The target is the archaeal 50S ribosomal protein L24e.

Target sequence: MPKCTFCGNELTKGTGKMFVHTSGKIDFFCSSKCEKNMLELKRKPLNVRWTQEYRREHKKGINIEAKAESGTEQKAQPKSSGGKK

Starting nanobody, numbered sequentially rather than by an antibody scheme: QVQLVESGGGSVQAGGSLRLSCAASGNLSSWAIMGWFRQGPGKEREGVASIIIWFGNPYYTDSVKGRFTISQDNAKNTIYLQMNSLKPEDTAMYFCAGSYDDDAYINRPESYAYWGRGTQVTVSS

Predicted structure:
């Protein structure tokens, strides 16, 4: 079963959505929140604390804060409204 | 042990129809994407039609839209390609392909890890 391209959680049968880019790349989303984060806000999962990719890398002792390179997401710190997870 | 086996190829006059079948080993639901590619003499292998197994959504290259239909039958672990209004330009070796990996490009051969041996489709004018 596919995993959400953004948050990494497995999709539930009968739920979720997909988007196929003009390049052919397939993205799976468990919710509109994840779709918006990836496609509209252009956030990277590795830089977003509540994603499985972030948690997996942080749990391994990899310093994900140093990976906020190029800075395209630094002002897009998890929106203050989304804060308390 | 993973196998994809095509059948249904052959020769047909322009305007005719053929249905290709691809039997997959194991449960079809385990695949992320499956599809059909074709290769004419001296040409690069190109995508024809693909299906995202979880959602059942088909995707087609522009040259076959409206003429070809990809479908899946989970009970038979098979995908099909119904080819109608065939043209001589559709003449090619047709390959079934699949991948378990959901990190993929639907139209790129590199995203498909498993391939069948191919079945020849020849459309005469």
């Amino acid at each position: 079963m596919p995993k959400c391209t953004f948050c990494g959680n497995e999709l539930t049968k009968g739920t979720g959505k997909m988007f196929v880019h003009t390049s052919g790349k397939i993205d799976f989303f468990c919710s509109s929140k994840c779709e918006k984060n990836m496609l509209e806000l252009k956030r990277k999962p590795l830089n977003v604390r509540w994603t499985q990719e972030y948690r997996r890398e942080h749990k391994k002792g990899i310093n994900i804060e140093a990976k906020a390179e190029s800075g395209t997401e630094q002002k897009a710190q998890p929106k203050s409204s989304g804060g308390k997870k | 042990q993973v196998q994809l086996v095509e059948s249904g190829g052959g020769s047909v006059q322009a305007g005719g129809s053929l249905r290709l079948s691809c039997a997959a080993s194991g449960n079809l639901s385990s695949w992320a994407i499956m599809g059909w590619f074709r290769q004419g003499p001296g040409k690069e292998r190109e995508g024809v039609a693909s299906i995202i197994i979880w959602f059942g959504n088909p995707y087609y290259t522009d040259s076959v839209k409206g003429r070809f239909t990809i479908s899946q039958d989970n009970a038979k672990n098979t995908i099909y390609l119904q080819m109608n209004s065939l043209k001589p330009e559709d003449t090619a070796m047709y390959f079934c392909a699949g991948s378990y990996d959901d990190d993929a490009y639907i139209n790129r051969p590199e995203s498909y890890a498993y391939w069948g041996r191919g079945t020849q489709v020849t459309v005469s004018s």

All structures and outcomes here are computed predictions, and none has been measured by experiment.

## Variant 1: Y59R+N107D

In the starting nanobody, the initial incumbent, CDR2 residue Y59 rests against target M18 and V20, while CDR3 residue N107 grazes target S23 and G24. Predicted binding is much weaker, and the complex cannot be modelled reliably. Either new charge may be poorly accommodated beside these uncharged residues, but the two effects cannot be separated.

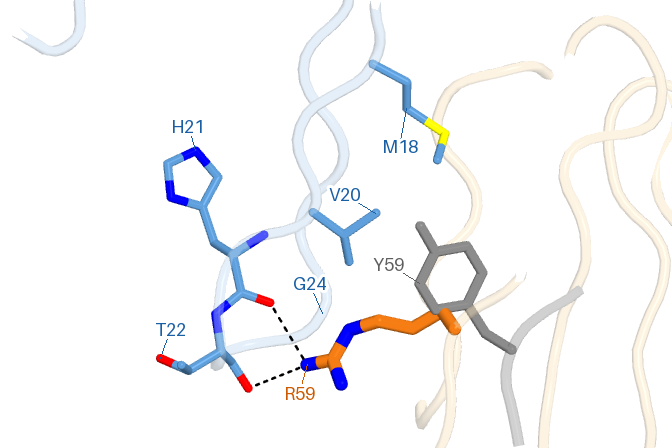
Y59R near target M18 and V20, with the old side chain in gray, the new one in orange and target residues in blue. Throughout, dashed lines are the polar contacts of just the one model drawn; a bond that most other predictions lack is treated as absent in the text.

## Variant 2: Y59F+N107S

The same positions receive milder mutations, removing the hydroxyl from the ring that meets target M18 and V20 and shortening the side chain near target S23. The calculation strongly disfavors the pair. With no dependable structure, it is unclear which change is responsible.

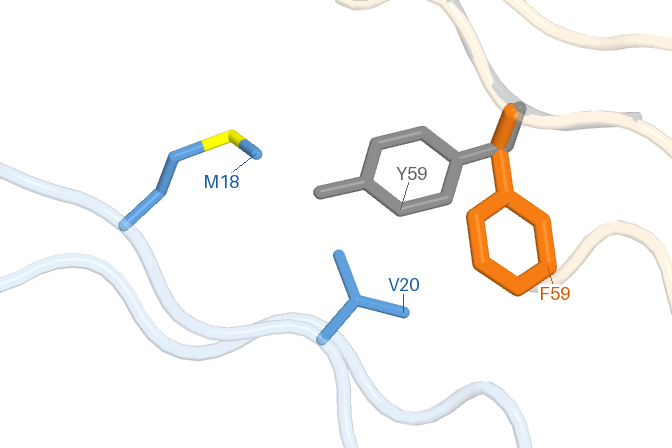
Y59F, overlaid on the earlier design's pose, with target M18 and V20.

## Variant 3: F55W

F55 in CDR2 nestles among target L11, G16, K17, M18 and F28. With tryptophan there, predicted binding is greatly reduced and the binder's placement becomes uncertain. This single mutation suggests that the largely hydrophobic site fits a phenyl ring closely and lacks room for an indole.

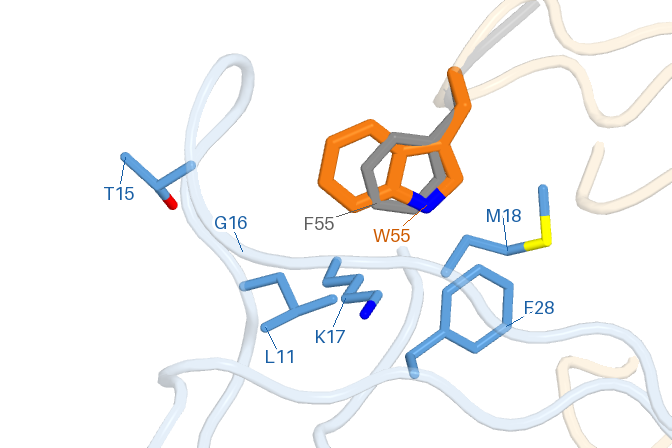
F55W among target L11, G16, K17, M18 and F28.

## Variant 4: F55M+Y59F+I106E

Alongside the two CDR2 aromatics, this variant alters I106 in CDR3, which touches target G24 and I26 and shares a main-chain hydrogen bond with G24. The modelled interaction gets much weaker, leaving no trustworthy geometry. Losing the ring at 55 or placing a carboxylate beside target I26 could each be costly.

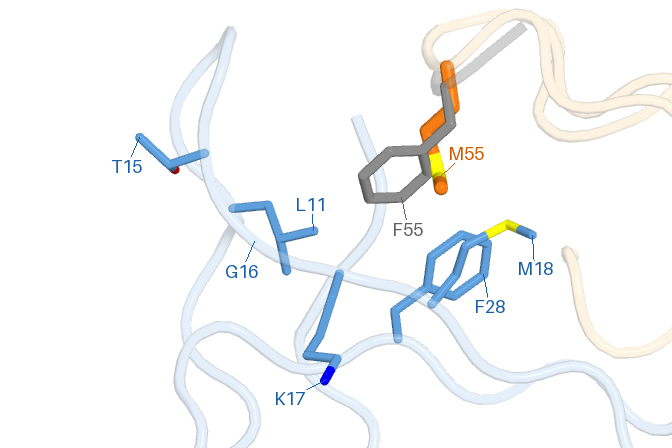
F55M, superposed on the earlier design's pose, near target L11, M18 and F28.

## Variant 5: D102H+A104V+Y105D

All three mutations fall in CDR3. D102 contacts target P2 and F28 and hydrogen-bonds to the K3 backbone, A104 pairs backbone to backbone with target I26, and Y105 lies along target S23, G24 and K25. The variant is predicted to bind far more weakly, with no reliable arrangement of the chains. Together, the mutations may disturb the loop's fit against the target strand.

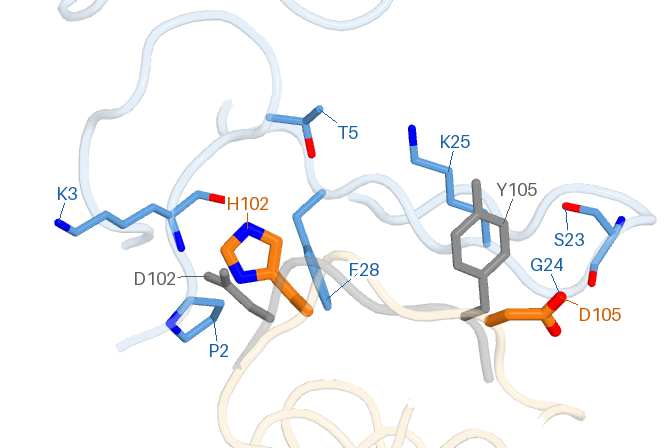
D102H and Y105D with target P2, K3, F28 and S23 to K25.

## Variant 6: I33V+Y59W+Y105T

I33 in CDR1 only brushes target I26, whereas Y59 covers target M18 and V20 and Y105 covers target S23 to K25. Predicted binding drops sharply, and the model cannot settle on a complex. Threonine probably spans less surface than tyrosine, and tryptophan may crowd its neighbors, although neither effect is isolated.

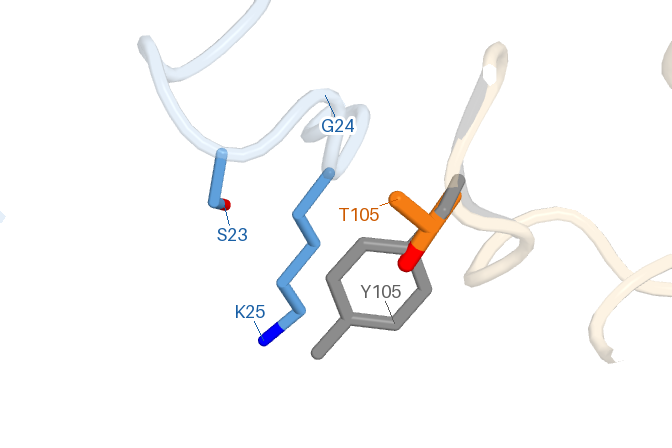
Y105T beside target S23, G24 and K25.

## Variant 7: Y59V+D102V+N107Q

These mutations replace the ring over target M18 and V20, the carboxylate bonded to the target K3 backbone, and the amide near target S23. The combination is heavily disfavored by the calculation, and its contacts cannot be assigned. Valine at 102 cannot form a side-chain hydrogen bond, which is one plausible cause.

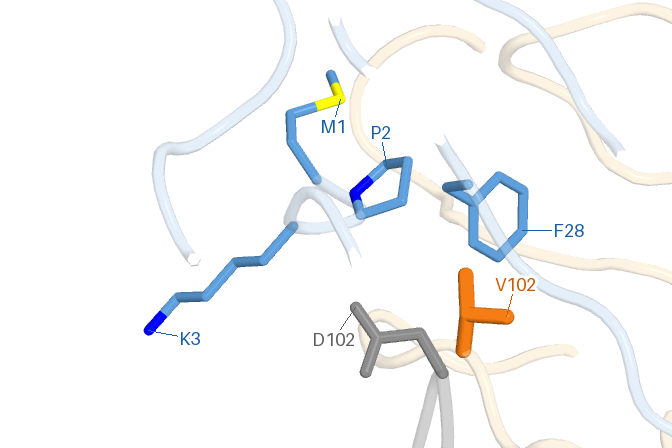
D102V near target P2, K3 and F28.

## Variant 8: N57L+Y59K+D103Y

In CDR2, N57 and Y59 both touch target M18, and in CDR3, D103 forms a salt bridge with target K25. Predicted binding is far weaker, without a credible binding mode. Removing that acid while adding a lysine may be unfavorable against so lysine-rich a target, though N57L could also contribute.

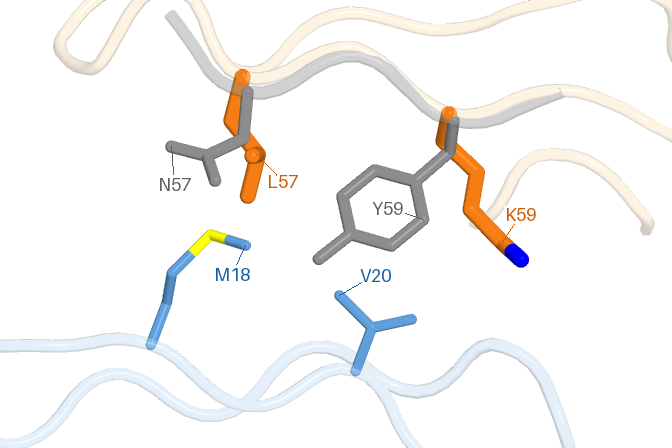
Y59K and N57L, placed on the earlier design's pose, with target M18 and V20.

## Variant 9: A32I

A32 in CDR1 has no persistent contact with the target. Isoleucine improves predicted binding, and this variant replaces the starting design as the incumbent. I32 reaches target M1, P2 and F28, so the gain likely comes from covering hydrophobic surface that alanine is too short to reach.

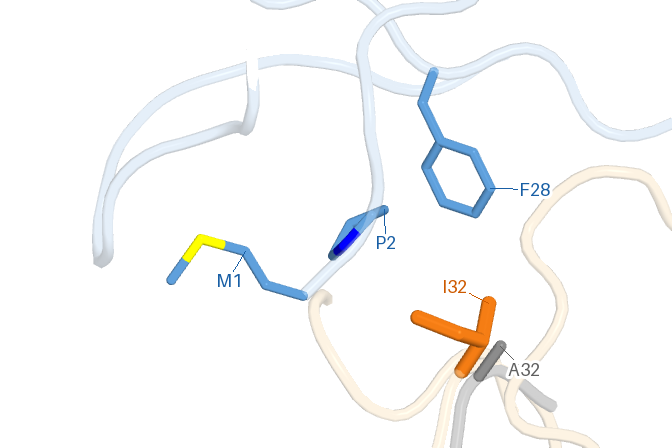
A32I with target M1, P2 and F28.

## Variant 10: I33L+I52W+N107S

I52 in CDR2 sits against the hydrophobic strand residues M18, I26 and F28 of the target, while I33 and N107 make only marginal contact. The calculation strongly disfavors this variant and yields no dependable complex. Tryptophan may be too bulky at 52, but N107S also appears in variant 2 and remains suspect.

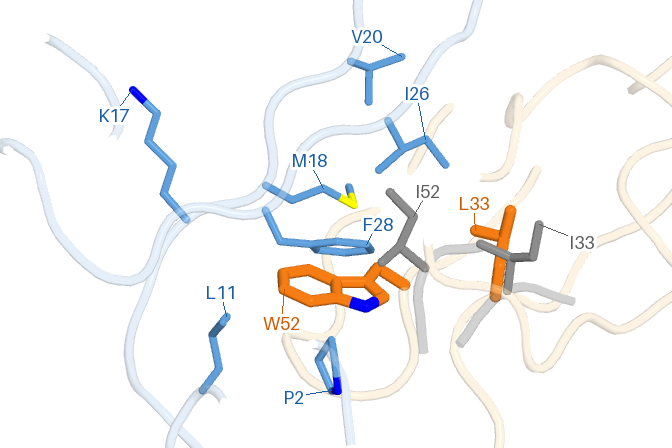
I52W and I33L near target M18, I26 and F28.

## Variant 11: I106Y

I106 leans on target G24 and I26, with its main chain bonded to G24. Predicted binding is essentially unchanged by tyrosine, so the incumbent stands. Y106 keeps the G24 interactions and trades target I26 for V20, while binder N107 gains a hydrogen bond to the target S23 backbone. These changes appear to balance out.

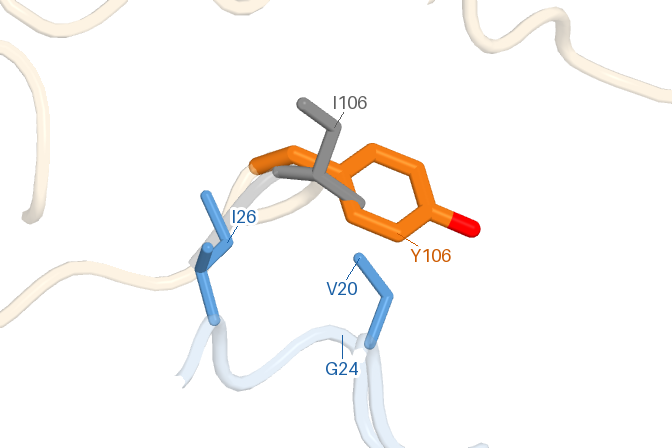
I106Y with target V20, G24 and I26.

## Variant 12: D102N+I106Y

The tyrosine substitution next to target G24 is now combined with an amide in place of D102, which touches target P2 and F28 and bonds to the K3 backbone. The pair is predicted to bind more tightly, and both mutations enter the incumbent.

N102 retains the hydrogen bond and lies against K3 instead of P2 and F28. Y106 and N107 behave as in variant 11, and I32 loses target M1. Since I106Y alone is neutral, D102N probably supplies the gain, perhaps in concert with the tyrosine. An amide may keep the polar contact without the cost of partly burying a charge.

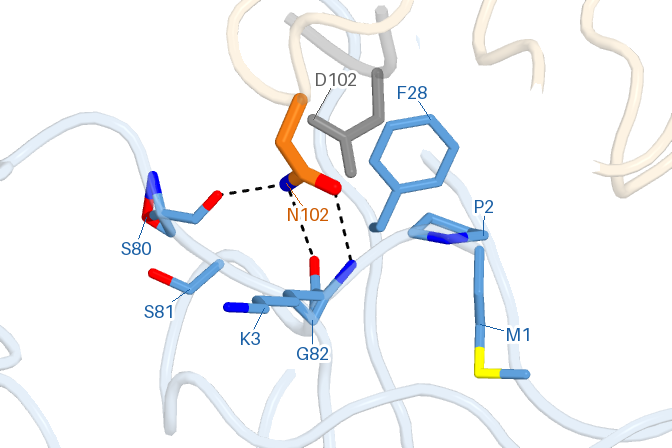
D102N near target M1, P2, K3 and F28.

## Variant 13: I52Y+N102V

I52 meets target M18, I26 and F28, and N102 hydrogen-bonds to the target K3 backbone. The modelled interaction becomes much weaker, and no reliable structure emerges. Both mutations echo earlier suspects: a large aromatic at 52, and a side chain at 102 that cannot hydrogen-bond.

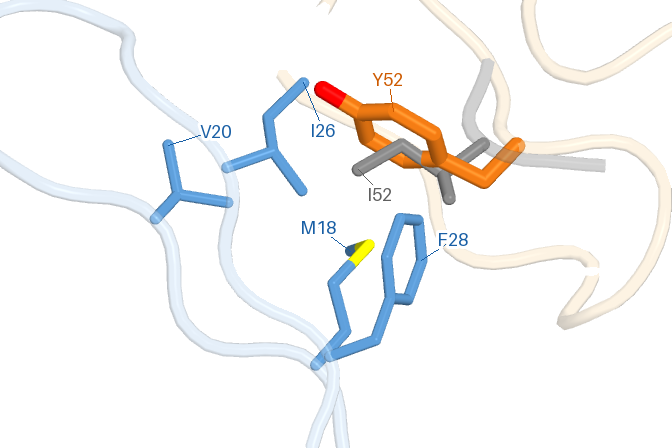
I52Y against target M18, V20, I26 and F28.

## Variant 14: N102L

Leucine, similar in size but nonpolar, replaces the asparagine bonded to the target K3 backbone. Predicted binding is greatly reduced. L102 touches target P2 and K3, and binder D103 gains close contact with target K25, but the hydrogen bond to K3 is gone. Nonpolar contact apparently cannot substitute for it, consistent with both valine variants at this position.

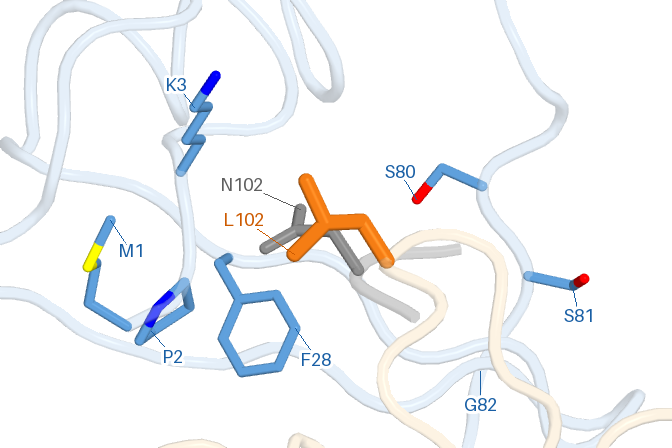
N102L beside target P2, K3 and F28.

## Variant 15: F55I+Y59N+A104E

F55 occupies the site around target L11, M18 and F28, Y59 meets target M18 and V20, and A104 pairs with the target I26 backbone. This set is strongly disfavored by the calculation, and the binder's position is unresolved. Isoleucine may fill the F55 site poorly, or glutamate may hinder the close approach of the two backbones.

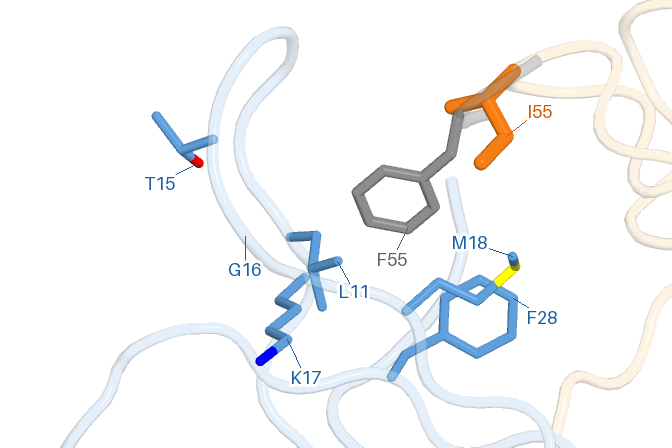
F55I among target L11, G16, K17, M18 and F28.

## Variant 16: Y59K+D101T+N102D

Y59 contacts target M18 and V20, D101 in CDR3 has no lasting target partner, and N102, bonded to target K3, reverts to aspartate. Predicted binding is weaker, and the incumbent is retained. K59 touches only V20, and T101 stays out of contact. D102 keeps the hydrogen bond and returns to target P2 and F28, while I32 regains target M1. The decline fits a preference for the amide at 102, although the other mutations may share responsibility.

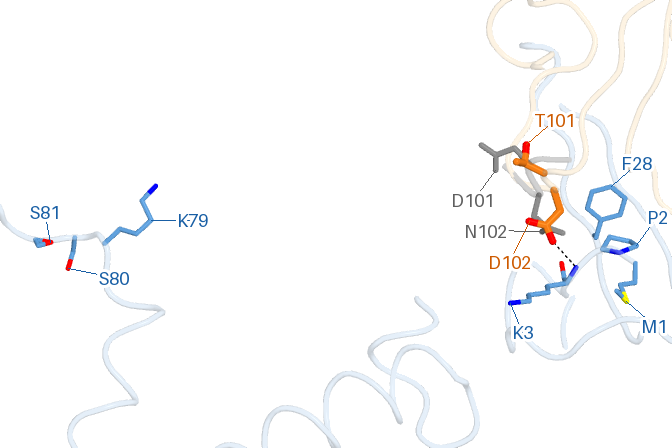
N102D and D101T near target P2, K3 and F28.

## Variant 17: Y59F

This mutation alone removes the hydroxyl from the ring lying over target M18 and V20. Predicted binding stays about the same, and the tyrosine is kept. F59 makes the same contacts, so the hydroxyl seems dispensable. That points toward N107S as the liability in variant 2, although the background has since changed.

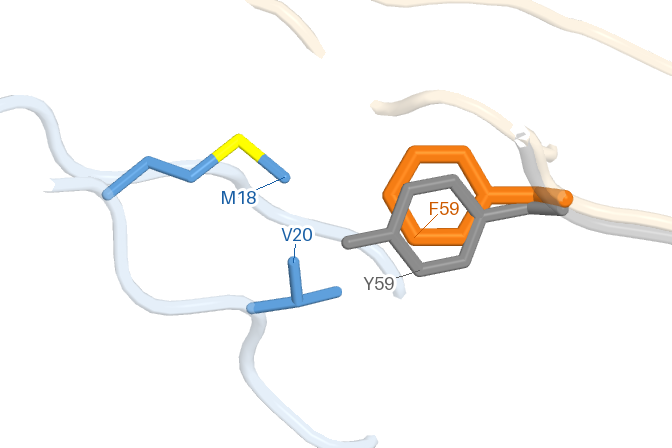
Y59F with target M18 and V20.

## Variant 18: F55Y+N107Y

F55 lies among target L11, G16, K17, M18 and F28, and N107 bonds to the target S23 backbone. The double mutant is predicted to bind much more weakly. Y55 gains a hydrogen bond to the target T15 backbone but loses G16, while Y107 keeps the S23 bond and adds contact with S23 and G24. These contacts do not explain the loss, though a poor fit for the hydroxyl at 55 is possible.

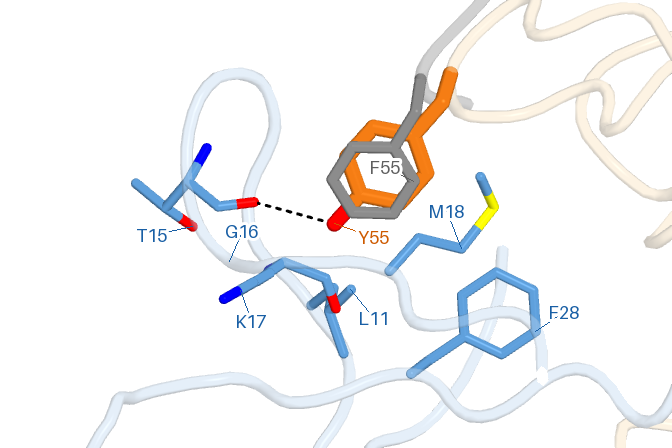
F55Y with target L11, T15, G16, M18 and F28.

## Variant 19: W54H+G56R+Y59Q

All three mutations lie in CDR2. W54 spreads over target M1, P2, L11, T12 and K13, G56 makes no regular contact, and Y59 meets target M18 and V20. The modelled interaction gets stronger, and the variant becomes the incumbent.

H54 keeps target P2, L11 and K13, gives up M1 and T12, and hydrogen-bonds to the T15 backbone. R56 finds no steady partner, Q59 touches only target V20, and binder N102 gains target F28. A smaller, polar ring may suit this target loop, but no single mutation can be credited.

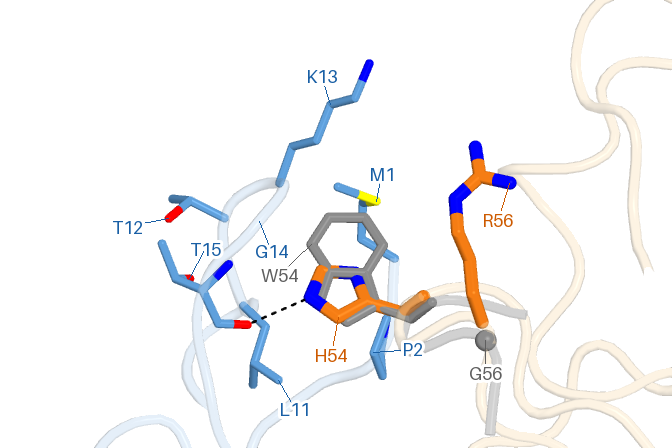
W54H and G56R near target P2, L11, K13 and T15.

## What the predictions favor

The best design overall is variant 19, carrying A32I+W54H+G56R+Y59Q+D102N+I106Y. Its interface is modelled with confidence, and its predicted binding is far stronger than that of the starting nanobody.

Final sequence: QVQLVESGGGSVQAGGSLRLSCAASGNLSSWIIMGWFRQGPGKEREGVASIIIHFRNPQYTDSVKGRFTISQDNAKNTIYLQMNSLKPEDTAMYFCAGSYDNDAYYNRPESYAYWGRGTQVTVSS

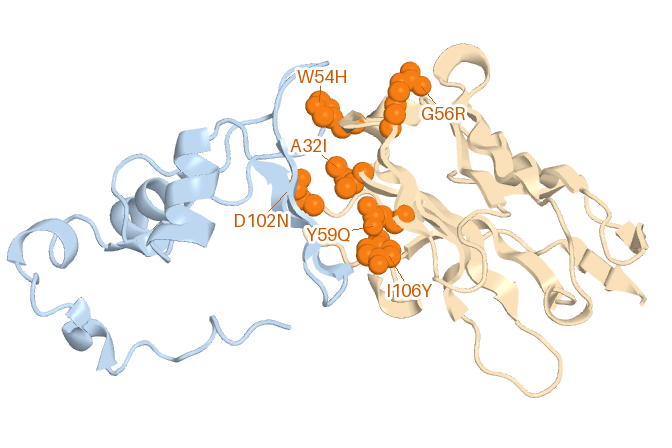
The final complex, with the target in pale blue, the binder in pale orange and side chains that differ from the start as orange spheres.

The predictions favor close-fitting hydrophobic side chains over target P2, L11, M18, I26 and F28, supplied by binder I32, I52 and F55. Extending position 32 from alanine to isoleucine is the clearest isolated gain. Every variant that replaces I52 or F55 is disfavored, although only F55W is tested alone.

Around this patch, the calculation favors hydrogen bonds to the target's backbone: binder N102 to K3, H54 to T15, A104 to I26, Y106 to G24 and N107 to S23. Position 102 appears to need a compact polar side chain, preferably asparagine. The D103 salt bridge to target K25, Y105 along target S23 to K25, and N57 against target M18 all persist, though their individual value is untested. There is more latitude beside target V20, where position 59 accepts tyrosine, phenylalanine or, in combination, glutamine, and position 106 accepts isoleucine or tyrosine.

The changes to avoid, on these predictions, are a bulkier ring at 55, a nonpolar residue at 102 and, less certainly, large aromatics at 52 or substitutions at 104, 105 and 107.